The surface covered by the binder was a patch on a bacterial cytochrome c domain-containing protein, made up of a short helix, the start of another helix and the loops around them. The binder was a 125-residue nanobody, with three variable loops, CDR1 to CDR3, on a supporting framework.

Target sequence: MRLHALLVITLVAACGEDVIGEDTAASCPPTDPPSFTNFGEAFFTSYCLDCHSQAKRGDDRNGAPVTIDFDTRSLVRENTSRIDKQAAFGPAAQNRLMPPSDHAAQPTDAERIRLGEYIGCEIGR

Starting nanobody: QVQLVESGGGVVQPGRSLRLSCAASGSTSSINFTGWYRQAPGKQRELVASINLLLGSKNYADSVKGRFTISRDNSKNTMYLQMNSLKPEDTAVYYCYALERTAPGLIVSNSKKYWGQGTQVTVSS

The two are predicted to dock like this:
Amino acid sequence: MRLHALLVITLVAACGEDVIGEDTAASCPPTDPPSFTNFGEAFFTSYCLDCHSQAKRGDDRNGAPVTIDFDTRSLVRENTSRIDKQAAFGPAAQNRLMPPSDHAAQPTDAERIRLGEYIGCEIGR
Amino acid sequence: QVQLVESGGGVVQPGRSLRLSCAASGSTSSINFTGWYRQAPGKQRELVASINLLLGSKNYADSVKGRFTISRDNSKNTMYLQMNSLKPEDTAVYYCYALERTAPGLIVSNSKKYWGQGTQVTVSS
């Protein structure tokens, strides 16, 4: 009863990062593993680069921190834990913090599972 | 420079079907999402169905799952919405939309939404 109101109030700046989910424990599948080329580039282009792009400036970033971008595999690899905890599904967690609920496109549950597997592949898990 | 033209709207009785079409023309190679939004009088525009053209995934609003089917004819650059078992609450202006992909790399175009003119669907007894 008393504590329930506080958890809702400040969760959302669109594309902001002040709230963090849980490590998914997702691992790289042994067959047909997702890679940046066969999955990741398309995923980040579809759902993330509206805000998390080096080409976005100021208000066009909708609150995304200036240094958190996913334009390239190298940039994604710098942020694997963050991506996992914000957007991926795996055995230990189902994270739906990103994209924000008001984003024009949202990943499907299957795509979030695949994202977790992709992160697992990038980090050798 | 994408143009979207909807067709197929009309007035139908509850329980009937309609098929909406969206023909795309212009510089369509950069489009990564296409689909349908609808807006009823006095309500916010809401997502109905979408196709991720990069990943092939389809998404539906809960209110239309099992009744509506989105599809695309790749050879005609045309997207369809098959609307079965129509209800009065499906009455709205239906808008085709497209999202321009952000290209990976050092320079990324801003996300752009393209909207059709809208087609009226009225379901009344």
């Amino acid at each position: 009863m008393r504590l329930h109101a506080l958890l809702v109030i400040t969760l959302v700046a669109a594309c902001g990062e002040d709230v963090i989910g849980e490590d998914t424990a997702a691992s790289c599948p042994p067959t047909d593993p997702p890679s940046f080329t066969n999955f990741g580039e398309a995923f980040f282009t579809s759902y993330c680069l509206d805000c998390h792009s080096q080409a976005k400036r100021g208000d066009d970033r909708n609150g995304a921190p200036v240094t958190i971008d996913f334009d390239t595999r190298s940039l994604v690899r710098e942020n694997t834990s963050r991506i996992d905890k914000q957007a991926a599904f795996g055995p230990a967690a189902q994270n739906r913090l990103m994209p924000p609920s008001d984003h024009a496109a949202q990943p499907t549950d299957a795509e979030r599972i695949r994202l977790g597997e992709y992160i697992g592949c990038e980090i050798g898990r | 420079q994408v143009q979207l033209v909807e067709s197929g709207g009309g007035v139908v009785q509850p329980g009937r079907s309609l098929r909406l079409s969206c023909a795309a023309s212009g510089s369509t190679s950069s489009i990564n999402f296409t689909g349908w939004y609808r807006q009823a009088p006095g309500k916010q525009r809401e997502l109905v169905a979408s196709i991720n053209l990069l990943l092939g995934s389809k998404n539906y609003a809960d209110s239309v799952k099992g009744r509506f089917t989105i599809s695309r004819d790749n050879s005609k650059n045309t997207m369809y919405l098959q609307m079965n078992s129509l209800k009065p609450e499906d009455t709205a202006v239906y808008y085709c939309y497209a999202l321009e992909r952000t290209a990976p790399g050092l320079i990324v175009s801003n996300s752009k939404k393209y909207w059709g003119q809208g087609t009226q669907v009225t379901v009344s007894s």

All structures, and every gain or loss in binding, came from computation and were not checked by experiment. Numbering runs sequentially along each chain, with no antibody scheme. Each candidate was made from, and compared with, the best design so far, called the template.

## Candidate 1: position 55

Methionine in place of Leu55, in CDR2, was predicted to leave binding about the same. Met55 lay against target Phe39, Ala42, Phe43 and Glu111, a largely nonpolar site. The starting design could not be placed reliably on the target, so there were no earlier contacts to compare, and it remained the template.

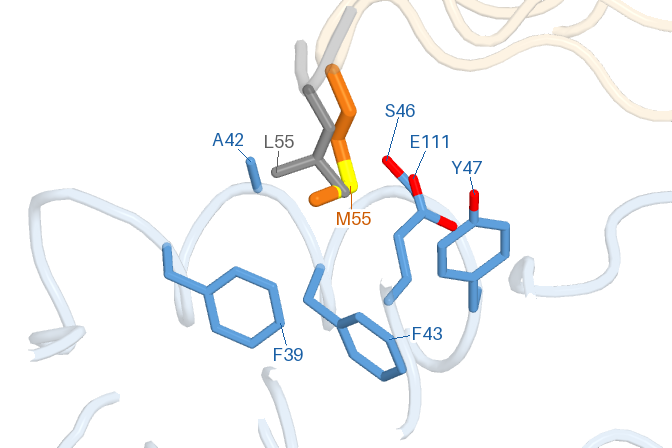
Methionine in place of Leu55 near target Phe39, Ala42, Phe43 and Glu111, with the old side chain gray, the new one orange and target residues blue. Dashes in these pictures mark polar contacts in a single prediction; only those that persist from model to model count as bonds in the text.

## Candidate 2: position 52

Isoleucine in place of Asn52, also in CDR2, was predicted to impair binding. It removed an amide capable of hydrogen bonding, but neither design had a dependable pose, so contacts could not explain the loss. Asn52 stayed.

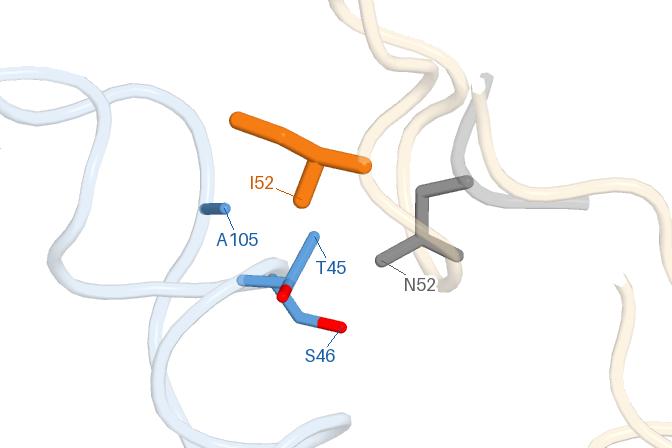
Isoleucine in place of Asn52 near target Thr45, Ser46 and Ala105, with the old binder laid onto the new pose.

## Candidate 3: position 57

With glycine in place of Ser57 in CDR2, the nanobody was predicted to bind more tightly. It now had a credible pose, in which Gly57 just brushed target Thr108 and Glu111. Such faint contacts did not account for the gain, though glycine's flexibility may have helped the loop settle. This became the template.

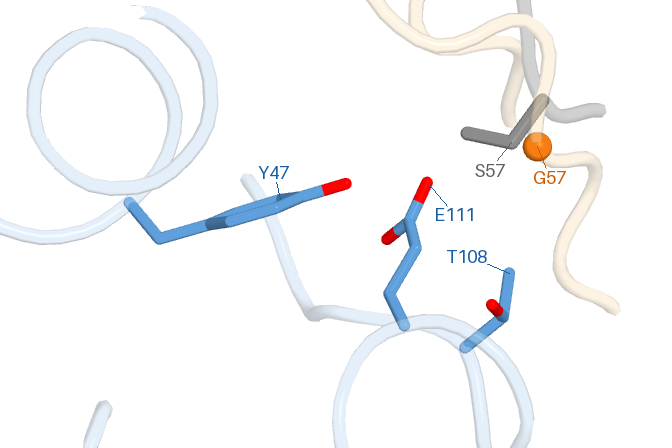
Glycine in place of Ser57, with target Tyr47, Thr108 and Glu111.

## Candidate 4: position 108

Tyrosine in place of Val108, in CDR3, left predicted binding essentially unchanged. Valine had grazed target Leu49, Ser53, Ala55 and Lys56, while the larger ring grazed only Ala55. Binder Asn59 also lost its hydrogen bond to the backbone of target Pro107. The substitution was set aside.

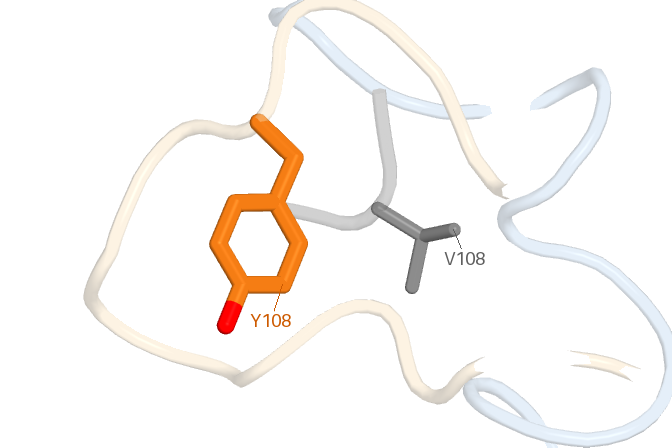
Tyrosine in place of Val108, with the old binder laid onto the new pose and no target residue close enough to draw.

## Candidate 5: positions 57, 100, 106 and 108

Serine in place of Gly57, alanine in place of Glu100, glycine in place of Leu106 and tyrosine in place of Val108 were together predicted to improve binding. The restored Ser57 hydrogen-bonded to target Glu111, and Tyr108 now rested on target Thr45 and Asp71. Position 100 had no lasting contact before or after, and Gly106 gained only a light touch on target Glu41. Binder Asn59 again lost its bond to target Pro107.

Tyr108 had not helped alone, and serine had earlier fared worse than glycine, so their value seemed to depend on context. No single substitution could be credited, and all four entered the template.

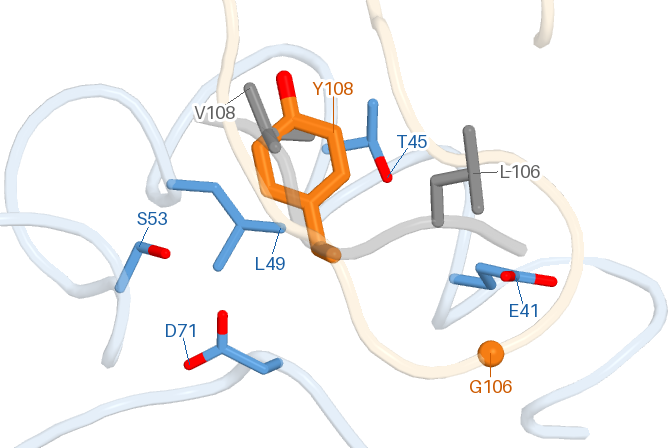
Tyrosine in place of Val108 and glycine in place of Leu106, with target Glu41, Thr45, Leu49, Ser53 and Asp71.

## Candidate 6: positions 55 and 105

Tyrosine in place of Leu55, with lysine in place of Gly105, was predicted to impair binding severely. Leu55 had nestled against target Phe39, Ala42, Phe43 and Glu111, whereas Gly105 had made no stable contact. The candidate could not be placed with confidence. A site that accepted leucine and methionine may have been too tight for a rigid ring, though the lysine could also have been responsible. Neither was kept.

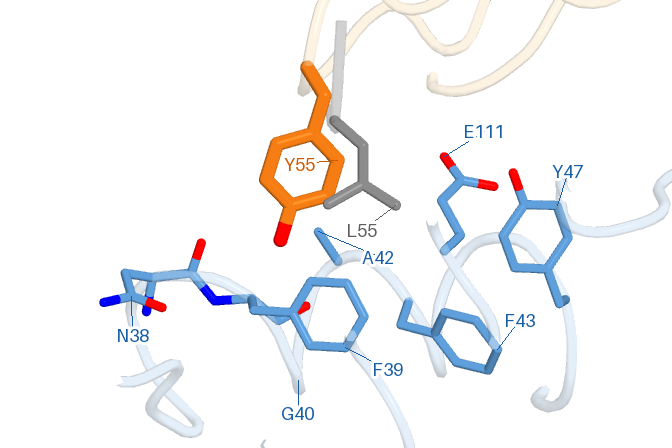
Tyrosine in place of Leu55 near target Phe39, Ala42, Phe43 and Glu111, with the variant laid onto the earlier pose.

## Candidate 7: position 54

A candidate with asparagine in place of Leu54, in CDR2, was predicted to bind more weakly. Leucine had covered Ala42 and Thr45 on the target helix, but asparagine scarcely reached Ala42. A polar amide probably suited their methyl groups less well. Although binder Trp115 gained contact with target Ala104, the template kept Leu54.

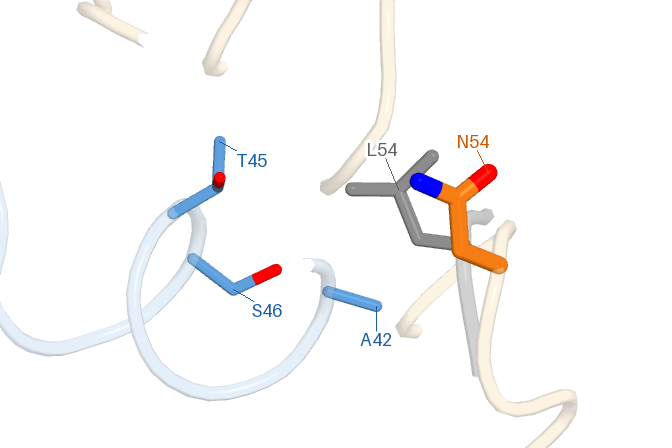
Asparagine in place of Leu54, with target Ala42, Thr45 and Ser46.

## Candidate 8: position 101

Valine in place of Arg101, in CDR3, was predicted to improve binding greatly. Arginine had formed a salt bridge with target Glu41 and leaned on Thr45, and valine kept only the Thr45 contact. Elsewhere, binder Ser111 gained a hydrogen bond to target Asp50, and binder Trp115 settled against target Ala104.

Exposed salt bridges often contribute little, because water competes for both charges. The compact valine may have let the rest of the loop seat better. It was carried forward.

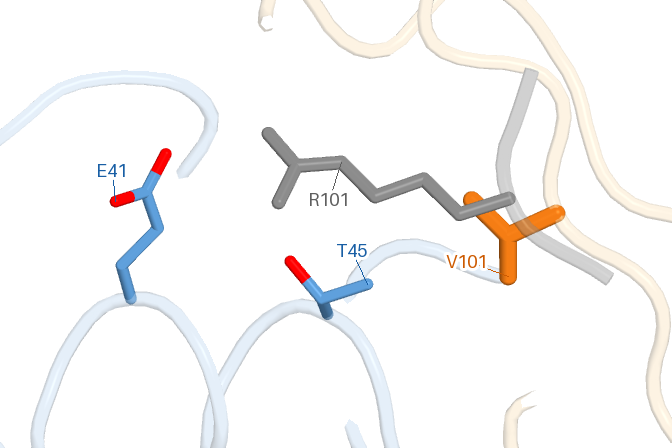
Valine in place of Arg101, with target Glu41 and Thr45.

## Candidate 9: position 108

With asparagine in place of Tyr108, the design was predicted to bind far more weakly. In this template, tyrosine had hydrogen-bonded to the backbone of target Leu49 and lain against Leu49 and Ser53. Asparagine held no lasting contact, probably being too short and polar to replace the ring. Tyr108 was retained, its importance apparently having grown as the loop around it changed.

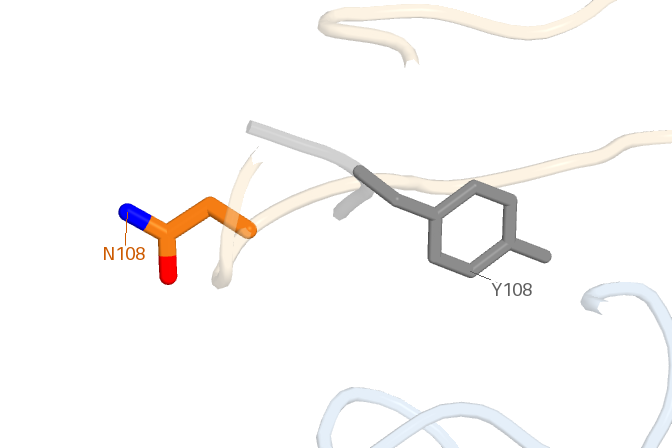
Asparagine in place of Tyr108, with the old binder laid onto the new pose and no target residue close enough to draw.

## Candidate 10: positions 103 and 109

Tyrosines in place of Ala103 and Ser109, both in CDR3, were predicted to improve binding. Ala103 had made no stable contact, and Ser109 had only skimmed target Ala55. Tyr103 now hydrogen-bonded to target Thr45. Tyr109 bonded to the backbone of target Thr45 and Asp50 and pressed against both, as well as Leu49, Ser53 and Lys56, while binder Tyr108 gave up its packing on target Leu49.

Tyrosine combines a broad ring with a hydroxyl, which plausibly suited this mixed surface. The two substitutions were not tested separately, and both joined the template.

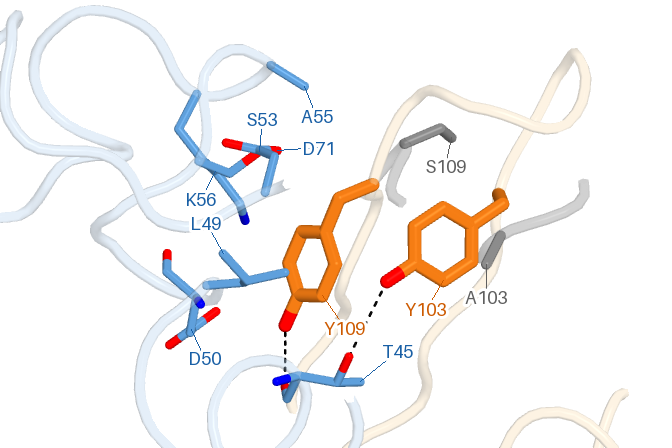
Tyrosines in place of Ala103 and Ser109, with target Thr45, Leu49, Asp50, Ser53 and Lys56.

## Candidate 11: positions 33, 57, 99 and 111

Tyrosine in place of Phe33, alanine in place of Ser57, tyrosine in place of Leu99 and arginine in place of Ser111 were predicted to impair binding heavily. In the template, CDR1's Phe33 sat on target Tyr47 and Ala105, and Leu99 lightly met target Thr45, Ser46 and Asp50. Ser57 hydrogen-bonded to target Glu111, and Ser111 to target Asp50 and Lys56. The candidate had no reliable pose, perhaps through both crowding and the loss of serine hydroxyls, and was discarded.

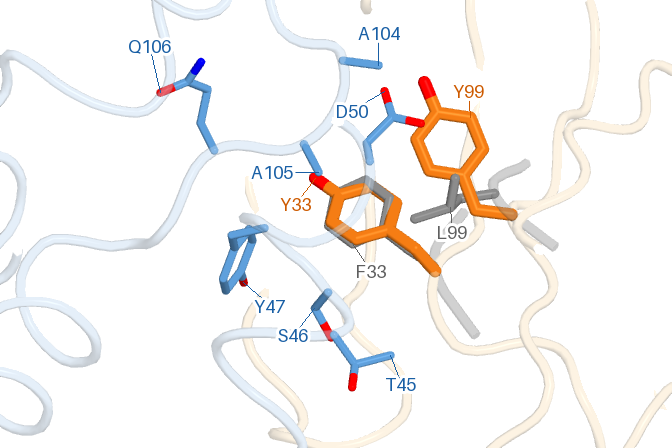
Tyrosines in place of Phe33 and Leu99, with target Thr45, Ser46, Tyr47, Asp50 and Ala105.

## Candidate 12: positions 52, 54, 59 and 109

A candidate with lysine in place of Asn52, isoleucine in place of Leu54, aspartate in place of Asn59 and asparagine in place of Tyr109 was predicted to bind much more weakly. Asn52 had hydrogen-bonded to target Ser46 and Tyr47, and Asn59 to the backbone of target Gln106. These neutral amides became charges, while Leu54's fit on the helix and Tyr109's broad contact were also put at risk. No dependable pose remained to separate the effects, and the template stood.

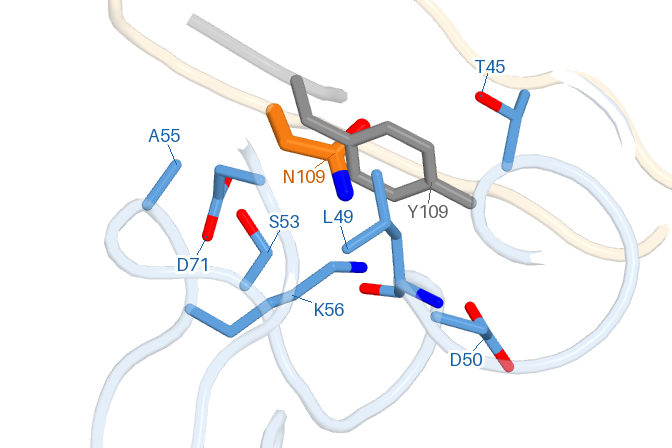
Asparagine in place of Tyr109 near target Thr45, Leu49, Asp50, Ser53 and Lys56, with the variant laid onto the earlier pose.

## Candidate 13: positions 33, 103, 104 and 109

Isoleucine in place of Phe33, alanine in place of Tyr103, arginine in place of Pro104 and serine in place of Tyr109 were predicted to impair binding sharply. Ile33 still met target Tyr47 and Ala105 and added Ser46, while position 104 stayed out of steady contact. Ala103 lost the hydrogen bond to target Thr45, Ser109 made only glancing contacts, and binder Trp115 left target Ala104. Removing the tyrosines was the likeliest cause, though it was not isolated. The template was unchanged.

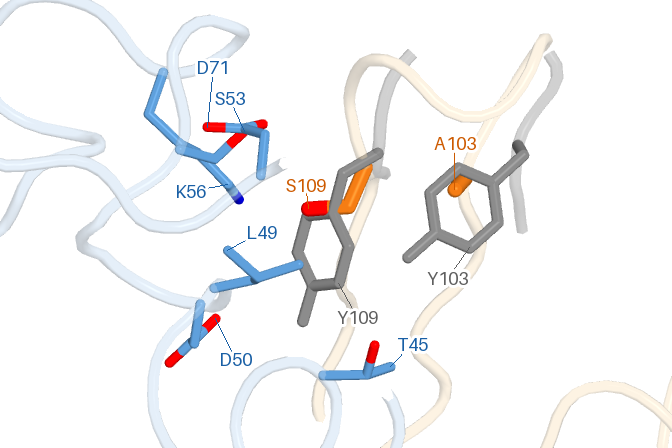
Serine in place of Tyr109 and alanine in place of Tyr103, with target Thr45, Leu49, Asp50, Ser53 and Lys56.

## Candidate 14: positions 33, 54, 57 and 99

With tyrosine in place of Phe33, isoleucine in place of Leu54, arginine in place of Ser57 and isoleucine in place of Leu99, the nanobody was predicted to bind far more weakly. All four positions lost their former partners as the binder took a different pose. Tyr33 and Ile99 moved to the target surface around Pro91 and Gln94, and Ile54 to target Asp109, Ala110 and Ile113. Arg57 formed a salt bridge with target Glu117 but lay near the like charge of target Arg114. The new contacts apparently could not replace the old, and none of the substitutions was kept.

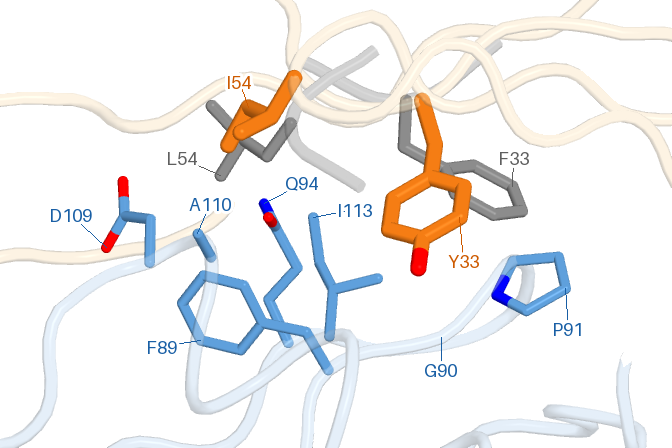
Tyrosine in place of Phe33 and isoleucine in place of Leu54 near target Pro91, Gln94, Ala110 and Ile113, with the old binder laid onto the new pose.

## Candidate 15: positions 32, 33, 58 and 97

Serine in place of Asn32, methionine in place of Phe33, leucine in place of Lys58 and lysine in place of Tyr97 were predicted to impair binding markedly. Met33 and Leu58 preserved the old contacts, and Ser32 lost only a faint one with target Thr45. Tyr97 had packed against target Ala104, which Lys97 hardly reached. Binder Tyr37 also lost its packing there, and binder Val101 and Tyr109 loosened their hold on target Thr45. Disturbing the aromatic cluster around target Ala104 may have unsettled the wider interface. The set was dropped.

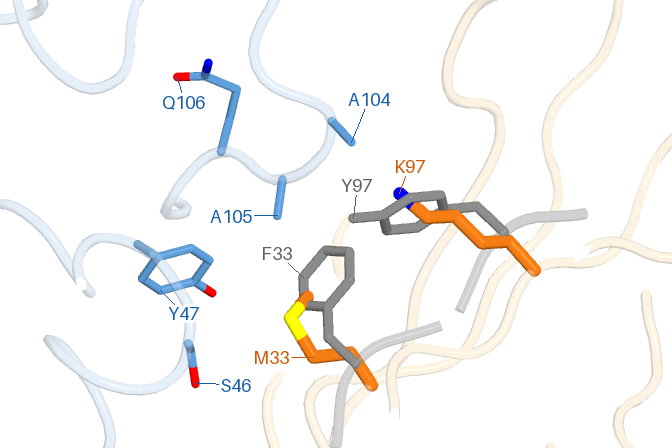
Methionine in place of Phe33 and lysine in place of Tyr97, with target Tyr47, Ala104 and Ala105.

## Candidate 16: position 58

Asparagine in place of Lys58, in CDR2, made no appreciable difference to predicted binding. Both side chains only brushed target Thr108, suggesting a tolerant position, although binder Asn59 gained a hydrogen bond to the backbone of target Pro107. Lys58 stayed.

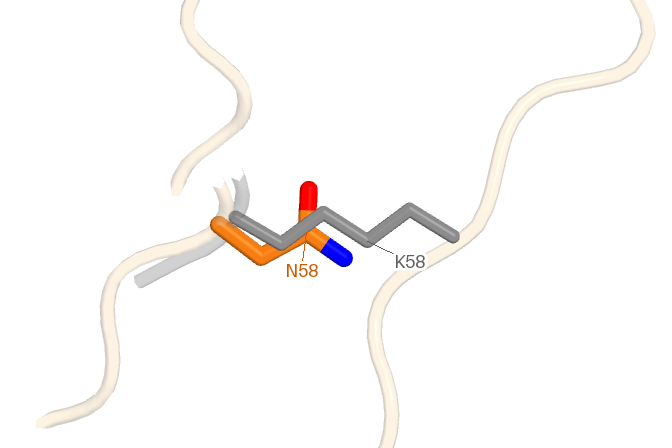
Asparagine in place of Lys58, with no target residue close enough to draw.

## The resulting design

The best design overall was candidate 10, which had a confidently modelled interface and was predicted to bind far more tightly than the start. Its changes all lay in CDR3: Ala100, Val101, Tyr103, Gly106, Tyr108 and Tyr109.

Final nanobody: QVQLVESGGGVVQPGRSLRLSCAASGSTSSINFTGWYRQAPGKQRELVASINLLLGSKNYADSVKGRFTISRDNSKNTMYLQMNSLKPEDTAVYYCYALAVTYPGGIYYNSKKYWGQGTQVTVSS

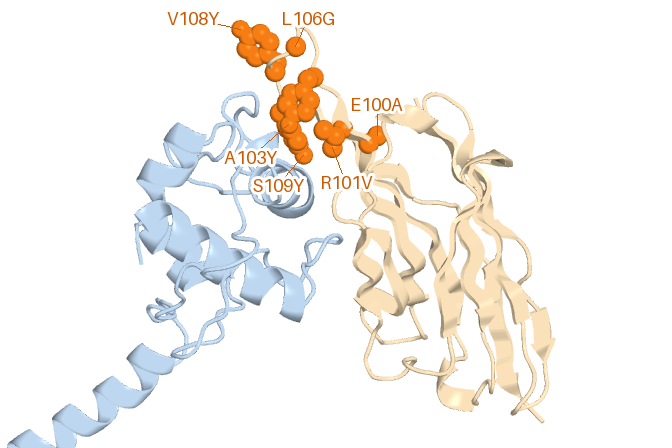
The whole final complex, with the target pale blue, the binder pale orange and side chains that differ from the start as orange spheres.

## What this target favored

Along the target helix, the predictions favored aliphatic side chains: binder Leu54 and Val101 against target Ala42 and Thr45, and leucine or methionine at 55 beside target Phe39. From target Thr45 to Lys56, they favored tyrosines at binder 103 and 109, supplying hydrogen bonds and, at 109, broad packing. Tyr108 mattered before that pair arrived, though it was not a main contact afterwards.

Binder Tyr37, Tyr97 and Trp115 gathered around target Ala104, and Phe33 covered target Tyr47 and Ala105. Small polar side chains at binder 52, 57, 59 and 111 provided hydrogen bonds, and binder Lys113 formed a salt bridge with target Asp50. Many of these roles rested on modelled contacts or grouped substitutions.

The predictions argued against asparagine at 54 or 108, isoleucine at 52, and keeping Arg101 for its salt bridge. Less certainly, they also disfavored enlarging position 55, shrinking the interface tyrosines, or putting charges where neutral side chains already fitted.